Designing a nanobody against prephenate dehydratase

How does a protein grip a surface where a few greasy side chains lie among charged ones? Covering the greasy groups is favorable, but each polar group stripped of water needs a new partner. That is the problem at this site on prephenate dehydratase from Pseudomonadota, formed mainly by a helix, a strand and adjoining loops.

The target sequence, possibly a single domain, is: MVLAKRNNSDEIKTVATHPAPQSLVAHQYDKIFANSNADAAVLCKAERADACITTLVAAKRYELNIVKKFGQVPMAFLLHSLKSAHHEAI

Our starting nanobody, numbered sequentially rather than by an antibody scheme, is: QVQLQESGGGLVQPGGSLTLSCAASGYTSSIFAMGWFRQAPGKENEGVAAIYSRNGFTTYADSVKGRFTISRDNAKDTVYLRMNSLKPEDTAIYYCASDSLRNKYPGEYDYWGQGTQVTVSS

Computed backbone of the complex, before any changes:
């Protein structure tokens, strides 16, 4: 899991995240909830949020800058992600 | 507060092309995203493509990448879906939808058109 942002964002105030990894968002930031990790990256790319919590794969797909890497994701998020695997970003 | 009107659906042979249009009216300055969704008989509604108002960023479902193109005309608040290389699997009712800038949960599109039928058959 990574914190990523656009090249053109100056200040982080809002962070897009799926609810499962939301604890990775520092408490000073406002959360914007996304339907998936890929959707969190889309919301960041589309300028709905200043940054996102997403996967490394999704961050690379949307050409976002990696600000921080968090390592292993909690098991609860993994189980939720498997249940939601058919949701597509649009 | 926002009204959406689709047009351009019809019957086409496999390998053919269609372009769908969606005209937005009402409080269109609130629009964050406009997207196309489709529903085939007996199946769930699925996202096809979206375009985002702030920077024109676009997304596509994997099943349509390279065949479909979403675009917009800023002057008319109109979004287009150009569909090439159509397959029978693309047969569905296509809905235009919009998501507002103030939506509490982005991705839950709050305004929907009536739908336009696309049928791909020999």
């Amino acid at each position: 899991m990574v914190l990523a942002k656009r090249n053109n964002s100056d200040e982080i105030k809002t962070v897009a995240t799926h609810p499962a990894p939301q604890s990775l968002v520092a408490h000073q930031y406002d959360k914007i909830f996304a339907n998936s990790n890929a959707d969190a990256a889309v919301l960041c790319k589309a300028e709905r949020a200043d940054a996102c919590i997403t996967t490394l794969v999704a961050a690379k797909r949307y050409e976002l800058n990696i600000v921080k890497k968090f390592g292993q994701v909690p098991m609860a998020f993994l189980l939720h992600s498997l249940k939601s695997a058919h949701h597509e970003a649009i | 507060q926002v009204q959406l009107q689709e047009s351009g659906g019809g019957l086409v042979q496999p390998g053919g092309s269609l372009t769908l249009s969606c005209a937005a009216s009402g409080y269109t300055s609130s629009i964050f995203a406009m997207g196309w969704f489709r529903q085939a008989p007996g199946k769930e509604n699925e996202g096809v493509a979206a375009i985002y108002s702030r920077n024109g960023f676009t997304t596509y479902a994997d099943s349509v990448k390279g065949r479909f193109t979403i675009s917009r005309d800023n002057a008319k608040d109109t979004v287009y879906l150009r569909m090439n290389s159509l397959k029978p699997e693309d047969t569905a009712i296509y809905y235009c939808a919009s998501d507002s800038l103030r939506n509490k949960y982005p991705g839950e599109y709050d305004y929907w058109g009536q739908g336009t039928q696309v049928t791909v058959s020999s």

Nobody has measured binding here; every structure and outcome is a computed prediction.

At the start, the binder's CDR2 loop lays Tyr52 and Phe57 against target Val42 and Ala46, while binder Arg54 and Asn55 meet target Glu47. Phe32 in CDR1 rests on target Leu43, Ala46 and Arg48, and CDR3 reaches the strand at target Ile32 and Phe33. Each variant is built on the running best, and edited residues always belong to the binder.

Does combining Phe57 to Tyr, Tyr105 to Asp, Gly107 to Ala and Tyr109 to Trp raise predicted binding? It doesn't; it lowers it sharply, and no reliable complex emerges. Binder Phe57 lies against target Val42, Lys45, Ala46 and Tyr62, and binder Tyr105 against target Phe33. Added polarity may spoil either contact, but we cannot single out one edit.

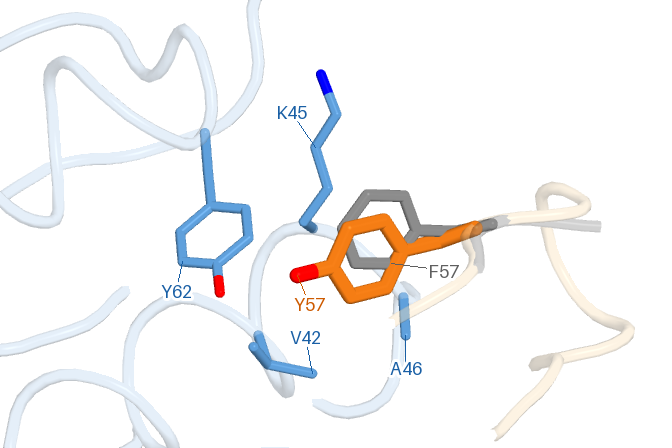
Phe57 to Tyr is overlaid on the earlier pose, with the old side chain gray, the new one orange, and target Val42, Lys45, Ala46 and Tyr62 blue. In every panel, a dashed line is a polar contact in that particular model; the text follows the consensus of the predictions, so the two can differ.

Is Gly107 to Ser enhancing, neutral or detrimental for modelled affinity? Enhancing, and it becomes the running best. The glycine only grazes target Asn35, whereas the serine makes a backbone hydrogen bond to it. Binder Arg102 gains a salt bridge with target Asp39, although binder Pro106 leaves target Ile32 and Leu43. Serine is less flexible than glycine and may favor a more useful loop shape.

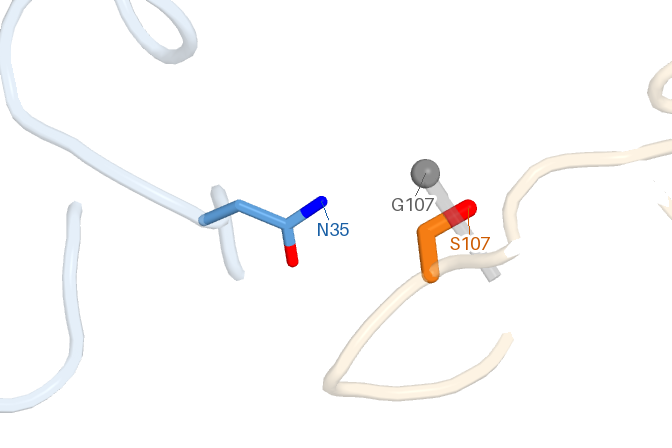
Gly107 to Ser is shown beside target Asn35.

With Phe32 to Ile, Leu101 to Arg, Arg102 to Leu and Tyr105 to His, is the variant predicted to bind less well than the running best? Yes, far less well, and its placement is uncertain. Leucine cannot keep the salt bridge to target Asp39, and the arginine at binder position 101 may repel target Arg48. Both are plausible costs, though neither is tested separately.

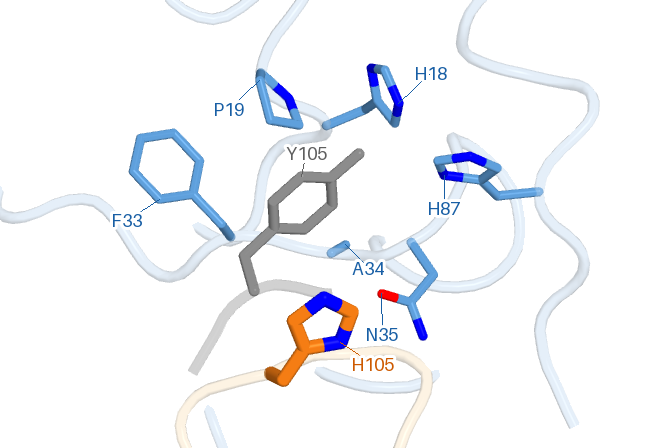
Tyr105 to His is overlaid on the earlier pose near target Pro19, Phe33 and Ala34.

Is the Asp110 to Glu version expected to be a better binder than the running best? No, a poorer one. Neither side chain keeps steady contact with the target, yet the pose shifts. Binder Arg102 loses target Asp39 and Leu43, and binder Phe57 loses target Val42, while some earlier CDR3 contacts return. The extra methylene presumably acts indirectly, through the loop.

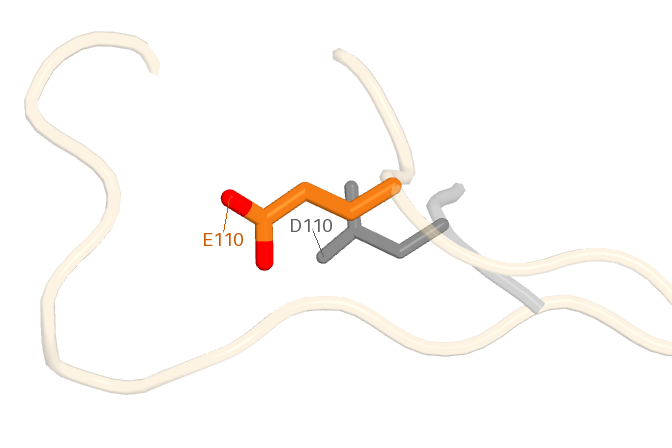
Asp110 to Glu is shown with no target residue close enough to draw.

Do Ala50 to Ser, Asn55 to Leu, Pro106 to Ala and Tyr109 to Gly together raise computed binding? They don't; it falls steeply, leaving no trustworthy pose. Binder Asn55 hydrogen bonds to target Glu47 and the backbone of target Lys45. A leucine side chain can do neither, which may account for part of the loss.

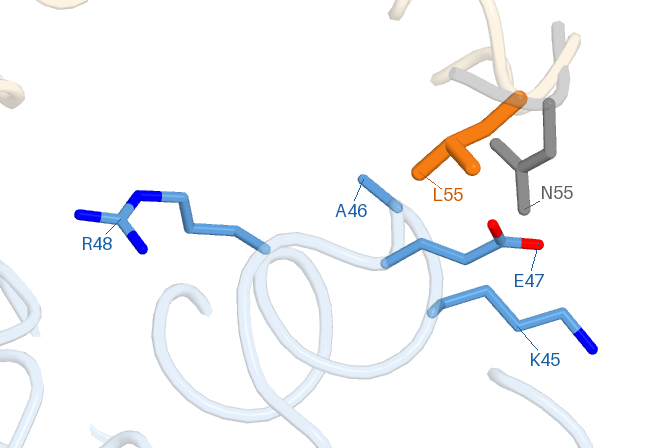
Asn55 to Leu is overlaid on the earlier pose beside target Lys45, Ala46 and Glu47.

How would you classify Phe32 to Gly for predicted affinity: enhancing, neutral or detrimental? Detrimental. The ring covers target Leu43, Ala46 and Arg48, and glycine puts nothing in its place. The binder shifts, gaining a backbone hydrogen bond from its Lys104 to target Phe33, but losing hydrogen bonds to target Glu47 and the salt bridge to target Asp39. The losses apparently outweigh the gains.

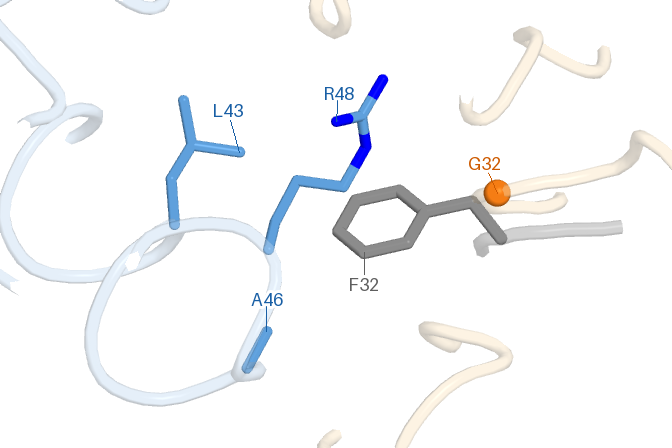
Phe32 to Gly is shown with target Leu43, Ala46 and Arg48.

Does the Phe57 to Glu variant, as modelled, bind less well than the running best? Yes, much less well, with no dependable pose. Target Val42, Ala46, Tyr62 and the hydrocarbon stem of Lys45 offer a largely nonpolar bed for a ring. Glutamate would cover less of it and probably pay to shed water from its charge.

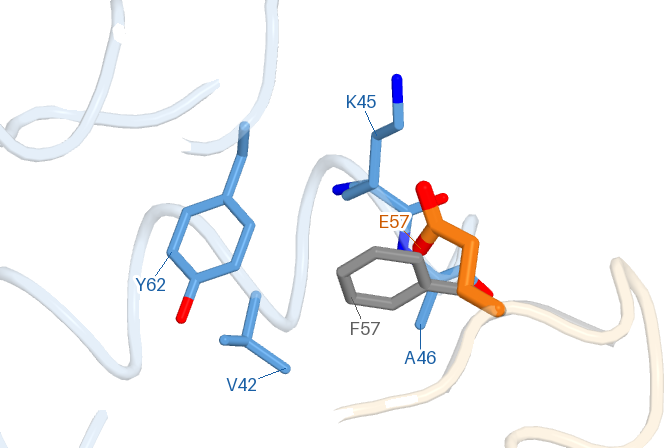
Phe57 to Glu is overlaid on the earlier pose against target Val42, Lys45, Ala46 and Tyr62.

Do Phe32 to Gly, Asn103 to Ser, Lys104 to Ile and Pro106 to Ala make a better predicted binder than the running best? Yes, and all four are carried forward. In a shifted pose, binder Ile104 and Ala106 both hydrogen bond, backbone to backbone, with target Phe33. The isoleucine also leans on that ring, where the lysine had no stable partner, and the alanine meets target Leu43. Binder Ser103 makes a backbone hydrogen bond to target Arg48, and binder Ser107 bonds to target Asp39, which loses its salt bridge.

Why might this work? Proline lacks the backbone NH that alanine can offer a strand edge, and isoleucine favors an extended chain. Removing the binder's Phe32 ring hurts alone, so its effect may depend on the other edits, or they may simply outweigh it. The credit belongs to the group.

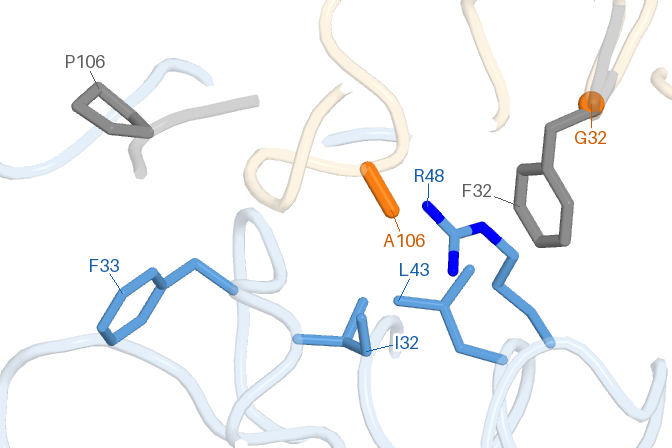
Pro106 to Ala and Phe32 to Gly are shown near target Ile32, Phe33, Leu43 and Arg48, with the old binder laid onto the new pose.

Can you say whether Arg54 to Tyr raises predicted binding? It doesn't; it lowers it greatly, and the binder cannot be placed reliably. The arginine lies against target Glu47, so a flexible, positive side chain probably suits this acidic spot better than a stiff, neutral ring.

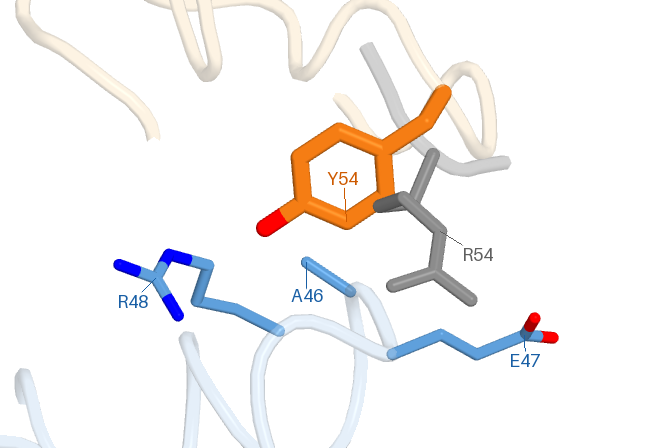
Arg54 to Tyr is overlaid on the earlier pose by target Ala46, Glu47 and Arg48.

Is the computed effect of Ala106 to Phe on affinity enhancing, neutral or detrimental? Strongly detrimental, with no convincing complex. The alanine tucks against target Leu43 while its backbone holds target Phe33. A ring probably cannot fit without prying the two backbones apart.

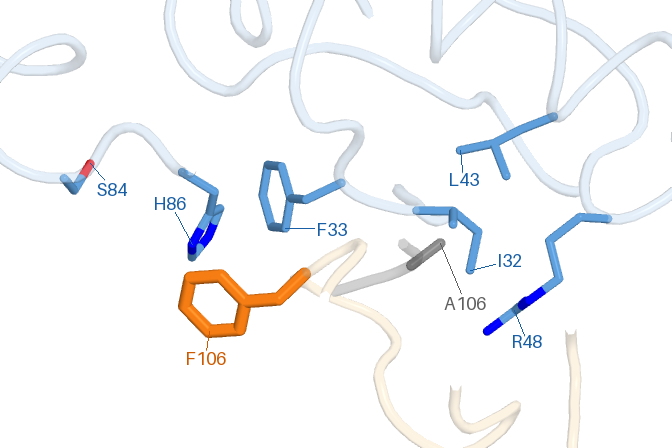
Ala106 to Phe is overlaid on the earlier pose among target Ile32, Phe33, Leu43 and Arg48.

Should we expect a variant with Tyr52 to Phe, Tyr105 to Thr, Ala106 to Tyr and Glu108 to Leu to bind less well? Yes, the prediction is far weaker and the pose unresolved. Binder position 106 again receives a ring, while position 105 loses the one that touches target Phe33. Either could mask any effect of removing the hydroxyl from binder Tyr52.

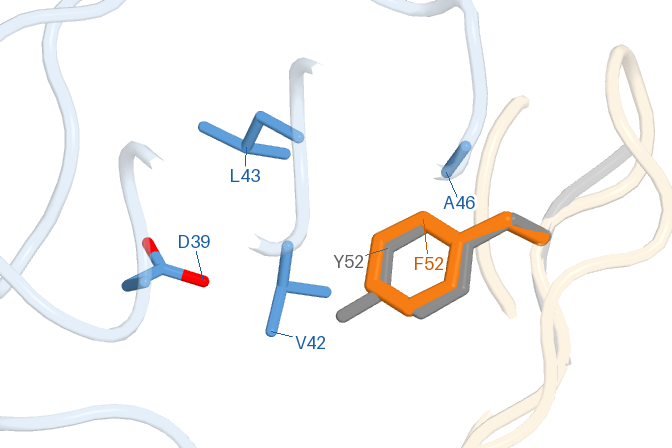
Tyr52 to Phe is overlaid on the earlier pose near target Asp39, Val42, Leu43 and Ala46.

Is the version with Arg54 to Asn, Ile104 to Tyr, Tyr105 to Arg and Ala106 to Tyr a better modelled binder? No, a far poorer one, whose position is in doubt. It removes the positive charge beside target Glu47 and changes the whole stretch that holds target Phe33. Crowding along the strand is a reasonable guess.

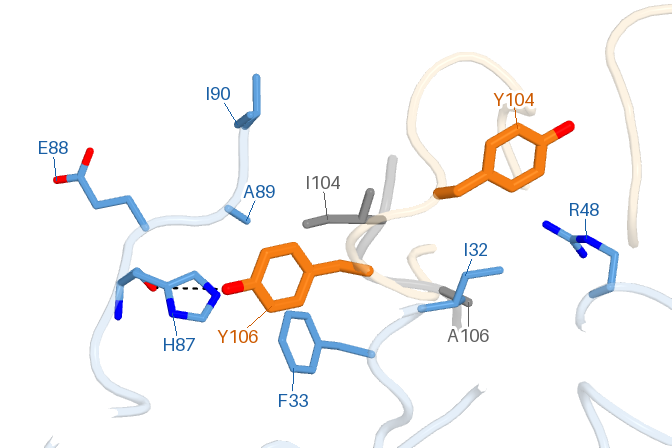
Ala106 to Tyr and Ile104 to Tyr are shown with target residues including Ile32, Phe33 and Arg48.

Does Thr59 to Phe raise computed binding? It doesn't; binding drops a long way, and no pose can be trusted. The threonine already touches target Val42. More hydrophobic surface helps only where there is room, and this spot may have too little for a ring.

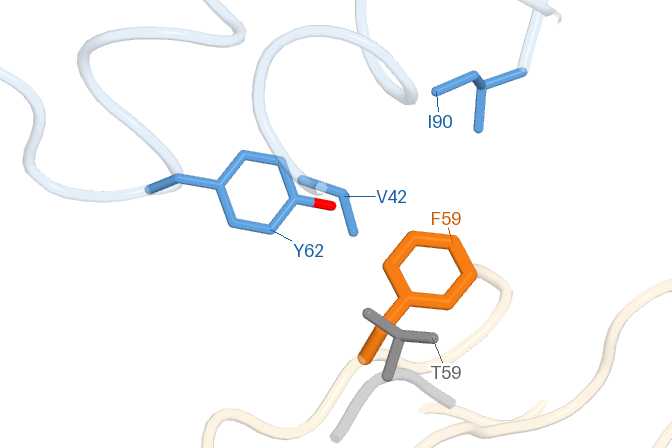
Thr59 to Phe is shown with target Val42, Tyr62 and Ile90.

Taken together, are Tyr52 to Asp, Arg54 to Lys, Asn55 to Gly and Tyr105 to Leu enhancing, neutral or detrimental for predicted affinity? Severely detrimental, leaving the binding arrangement unclear. A charge replaces the ring over target Val42 and Ala46, and the amide beside target Lys45 disappears. Both could loosen CDR2, though the four edits cannot be separated.

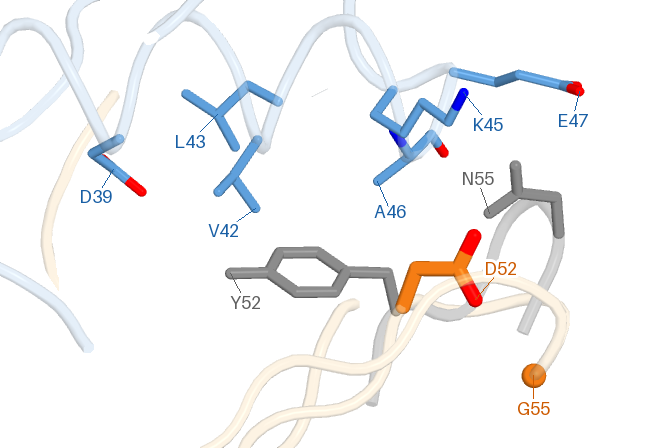
Tyr52 to Asp and Asn55 to Gly are overlaid on the earlier pose near target Val42, Lys45, Ala46 and Glu47.

Is the Ala106 to Trp variant predicted to bind less well than the running best? Yes, far less well, and without a credible pose. Tryptophan is larger still than phenylalanine, so the result supports our inference that the space by target Phe33 and Leu43 is tight.

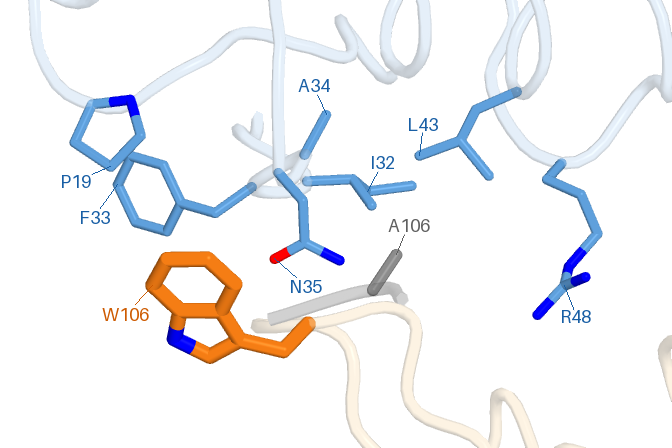
Ala106 to Trp is shown among target Ile32, Phe33, Asn35 and Leu43.

On the present running best, does Asp110 to Glu give a better predicted binder? Yes, it does, and the edit is kept. Neither residue has a lasting target contact, so the contacts do not explain the gain. Recall that this edit hurt earlier: its effect depends on the sequence around it.

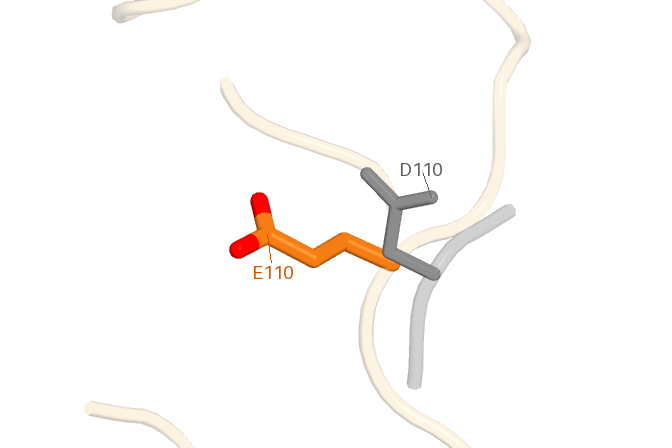
Asp110 to Glu appears without any target residue in drawing range.

Does Ile104 to Tyr raise modelled binding? It doesn't; it lowers it heavily. The backbone hydrogen bond to target Phe33 survives, but the packing against that residue is lost, as is the bond from binder Arg54 to the backbone of target Glu47. Backbone pairing seems to need a well-fitting side chain alongside it.

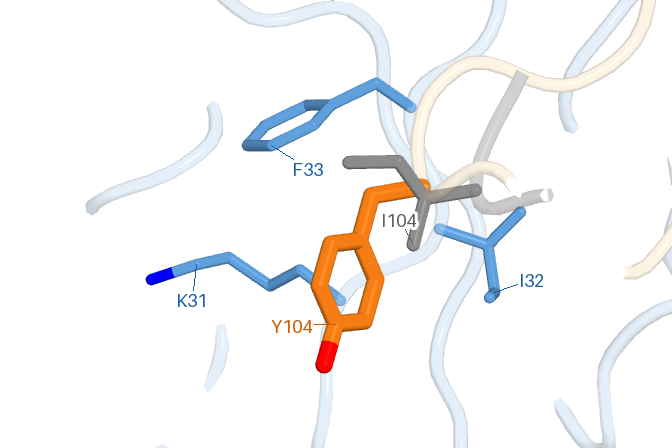
Ile104 to Tyr is shown beside target Lys31, Ile32 and Phe33.

Where would you put Arg54 to Tyr, Phe57 to Leu, Thr59 to Phe and Ala106 to Tyr for computed affinity: enhancing, neutral or detrimental? Very detrimental, with no secure placement. The edits facing target Glu47 and Val42, at binder positions 54 and 59, each do great harm alone. Shrinking binder Phe57 and putting a ring near target Leu43 bring no rescue.

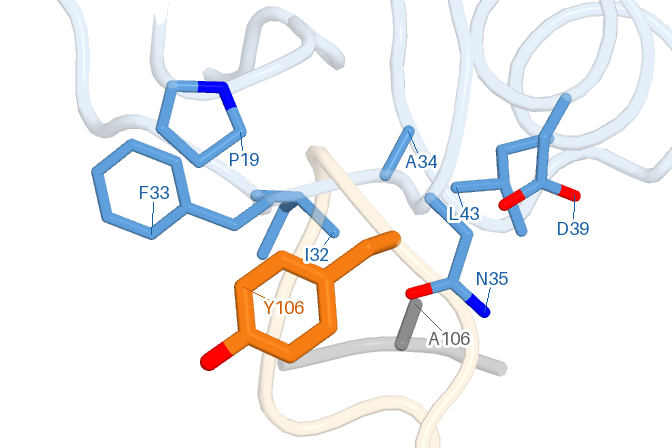
Ala106 to Tyr is overlaid on the earlier pose near target Phe33, Asn35, Asp39 and Leu43.

With Asn55 to Gln, Phe57 to Tyr, Ile104 to Phe and Tyr105 to His, is the variant expected to bind less well? Yes, much less well, and no firm pose results. The first two edits alter residues against target Lys45 and Ala46, and the other two alter residues against target Phe33. Related side chains still differ in reach and shape, which may matter in either place.

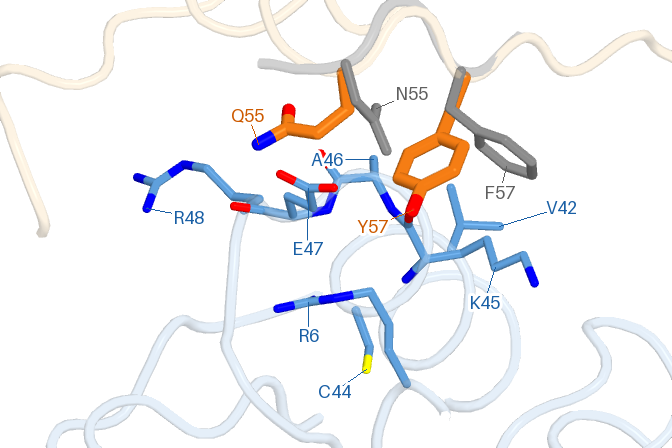
Phe57 to Tyr and Asn55 to Gln are overlaid on the earlier pose by target Val42, Lys45, Ala46 and Glu47.

The best design overall carries Phe32 to Gly, Asn103 to Ser, Lys104 to Ile, Pro106 to Ala, Gly107 to Ser and Asp110 to Glu. It is predicted to bind far better than the start, with a confidently modelled interface.

Its sequence is: QVQLQESGGGLVQPGGSLTLSCAASGYTSSIGAMGWFRQAPGKENEGVAAIYSRNGFTTYADSVKGRFTISRDNAKDTVYLRMNSLKPEDTAIYYCASDSLRSIYASEYEYWGQGTQVTVSS

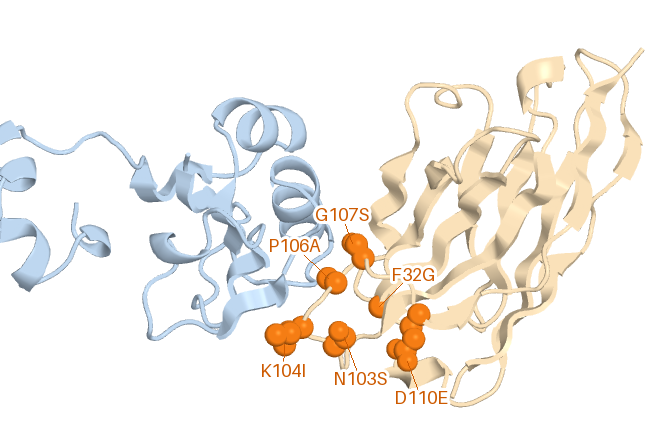
The whole final complex shows the target in pale blue and the binder in pale orange, with side chains that differ from the start as orange spheres.

So what does this target want? Along its helix, the predictions favor the original CDR2: aromatic Tyr52 and Phe57 over target Val42 and Ala46, compact Thr59 beside them, an Asn55 amide for the backbone of target Lys45, and positive Arg54 by target Glu47. Single edits support the choices at binder positions 54, 57 and 59, while the others rest on contacts and grouped edits.

Along the strand, the predictions favor a CDR3 that pairs its backbone with target Phe33, using branched Ile104, aromatic Tyr105 and small Ala106, although Tyr105 is never tested alone. On either side, small polar residues serve well, with binder Ser103 bonding to target Arg48 and binder Ser107 to target Asn35 and Asp39. The binder's Gly32 and Glu110 are favored only in the company of this remodelled loop.

The changes to avoid, by these predictions, are rings at binder positions 54, 59, 104 and 106, and a negative charge at 57. What they favor is a close fit, with rings kept where they already lie on nonpolar surface and side chains small enough to let the backbones meet.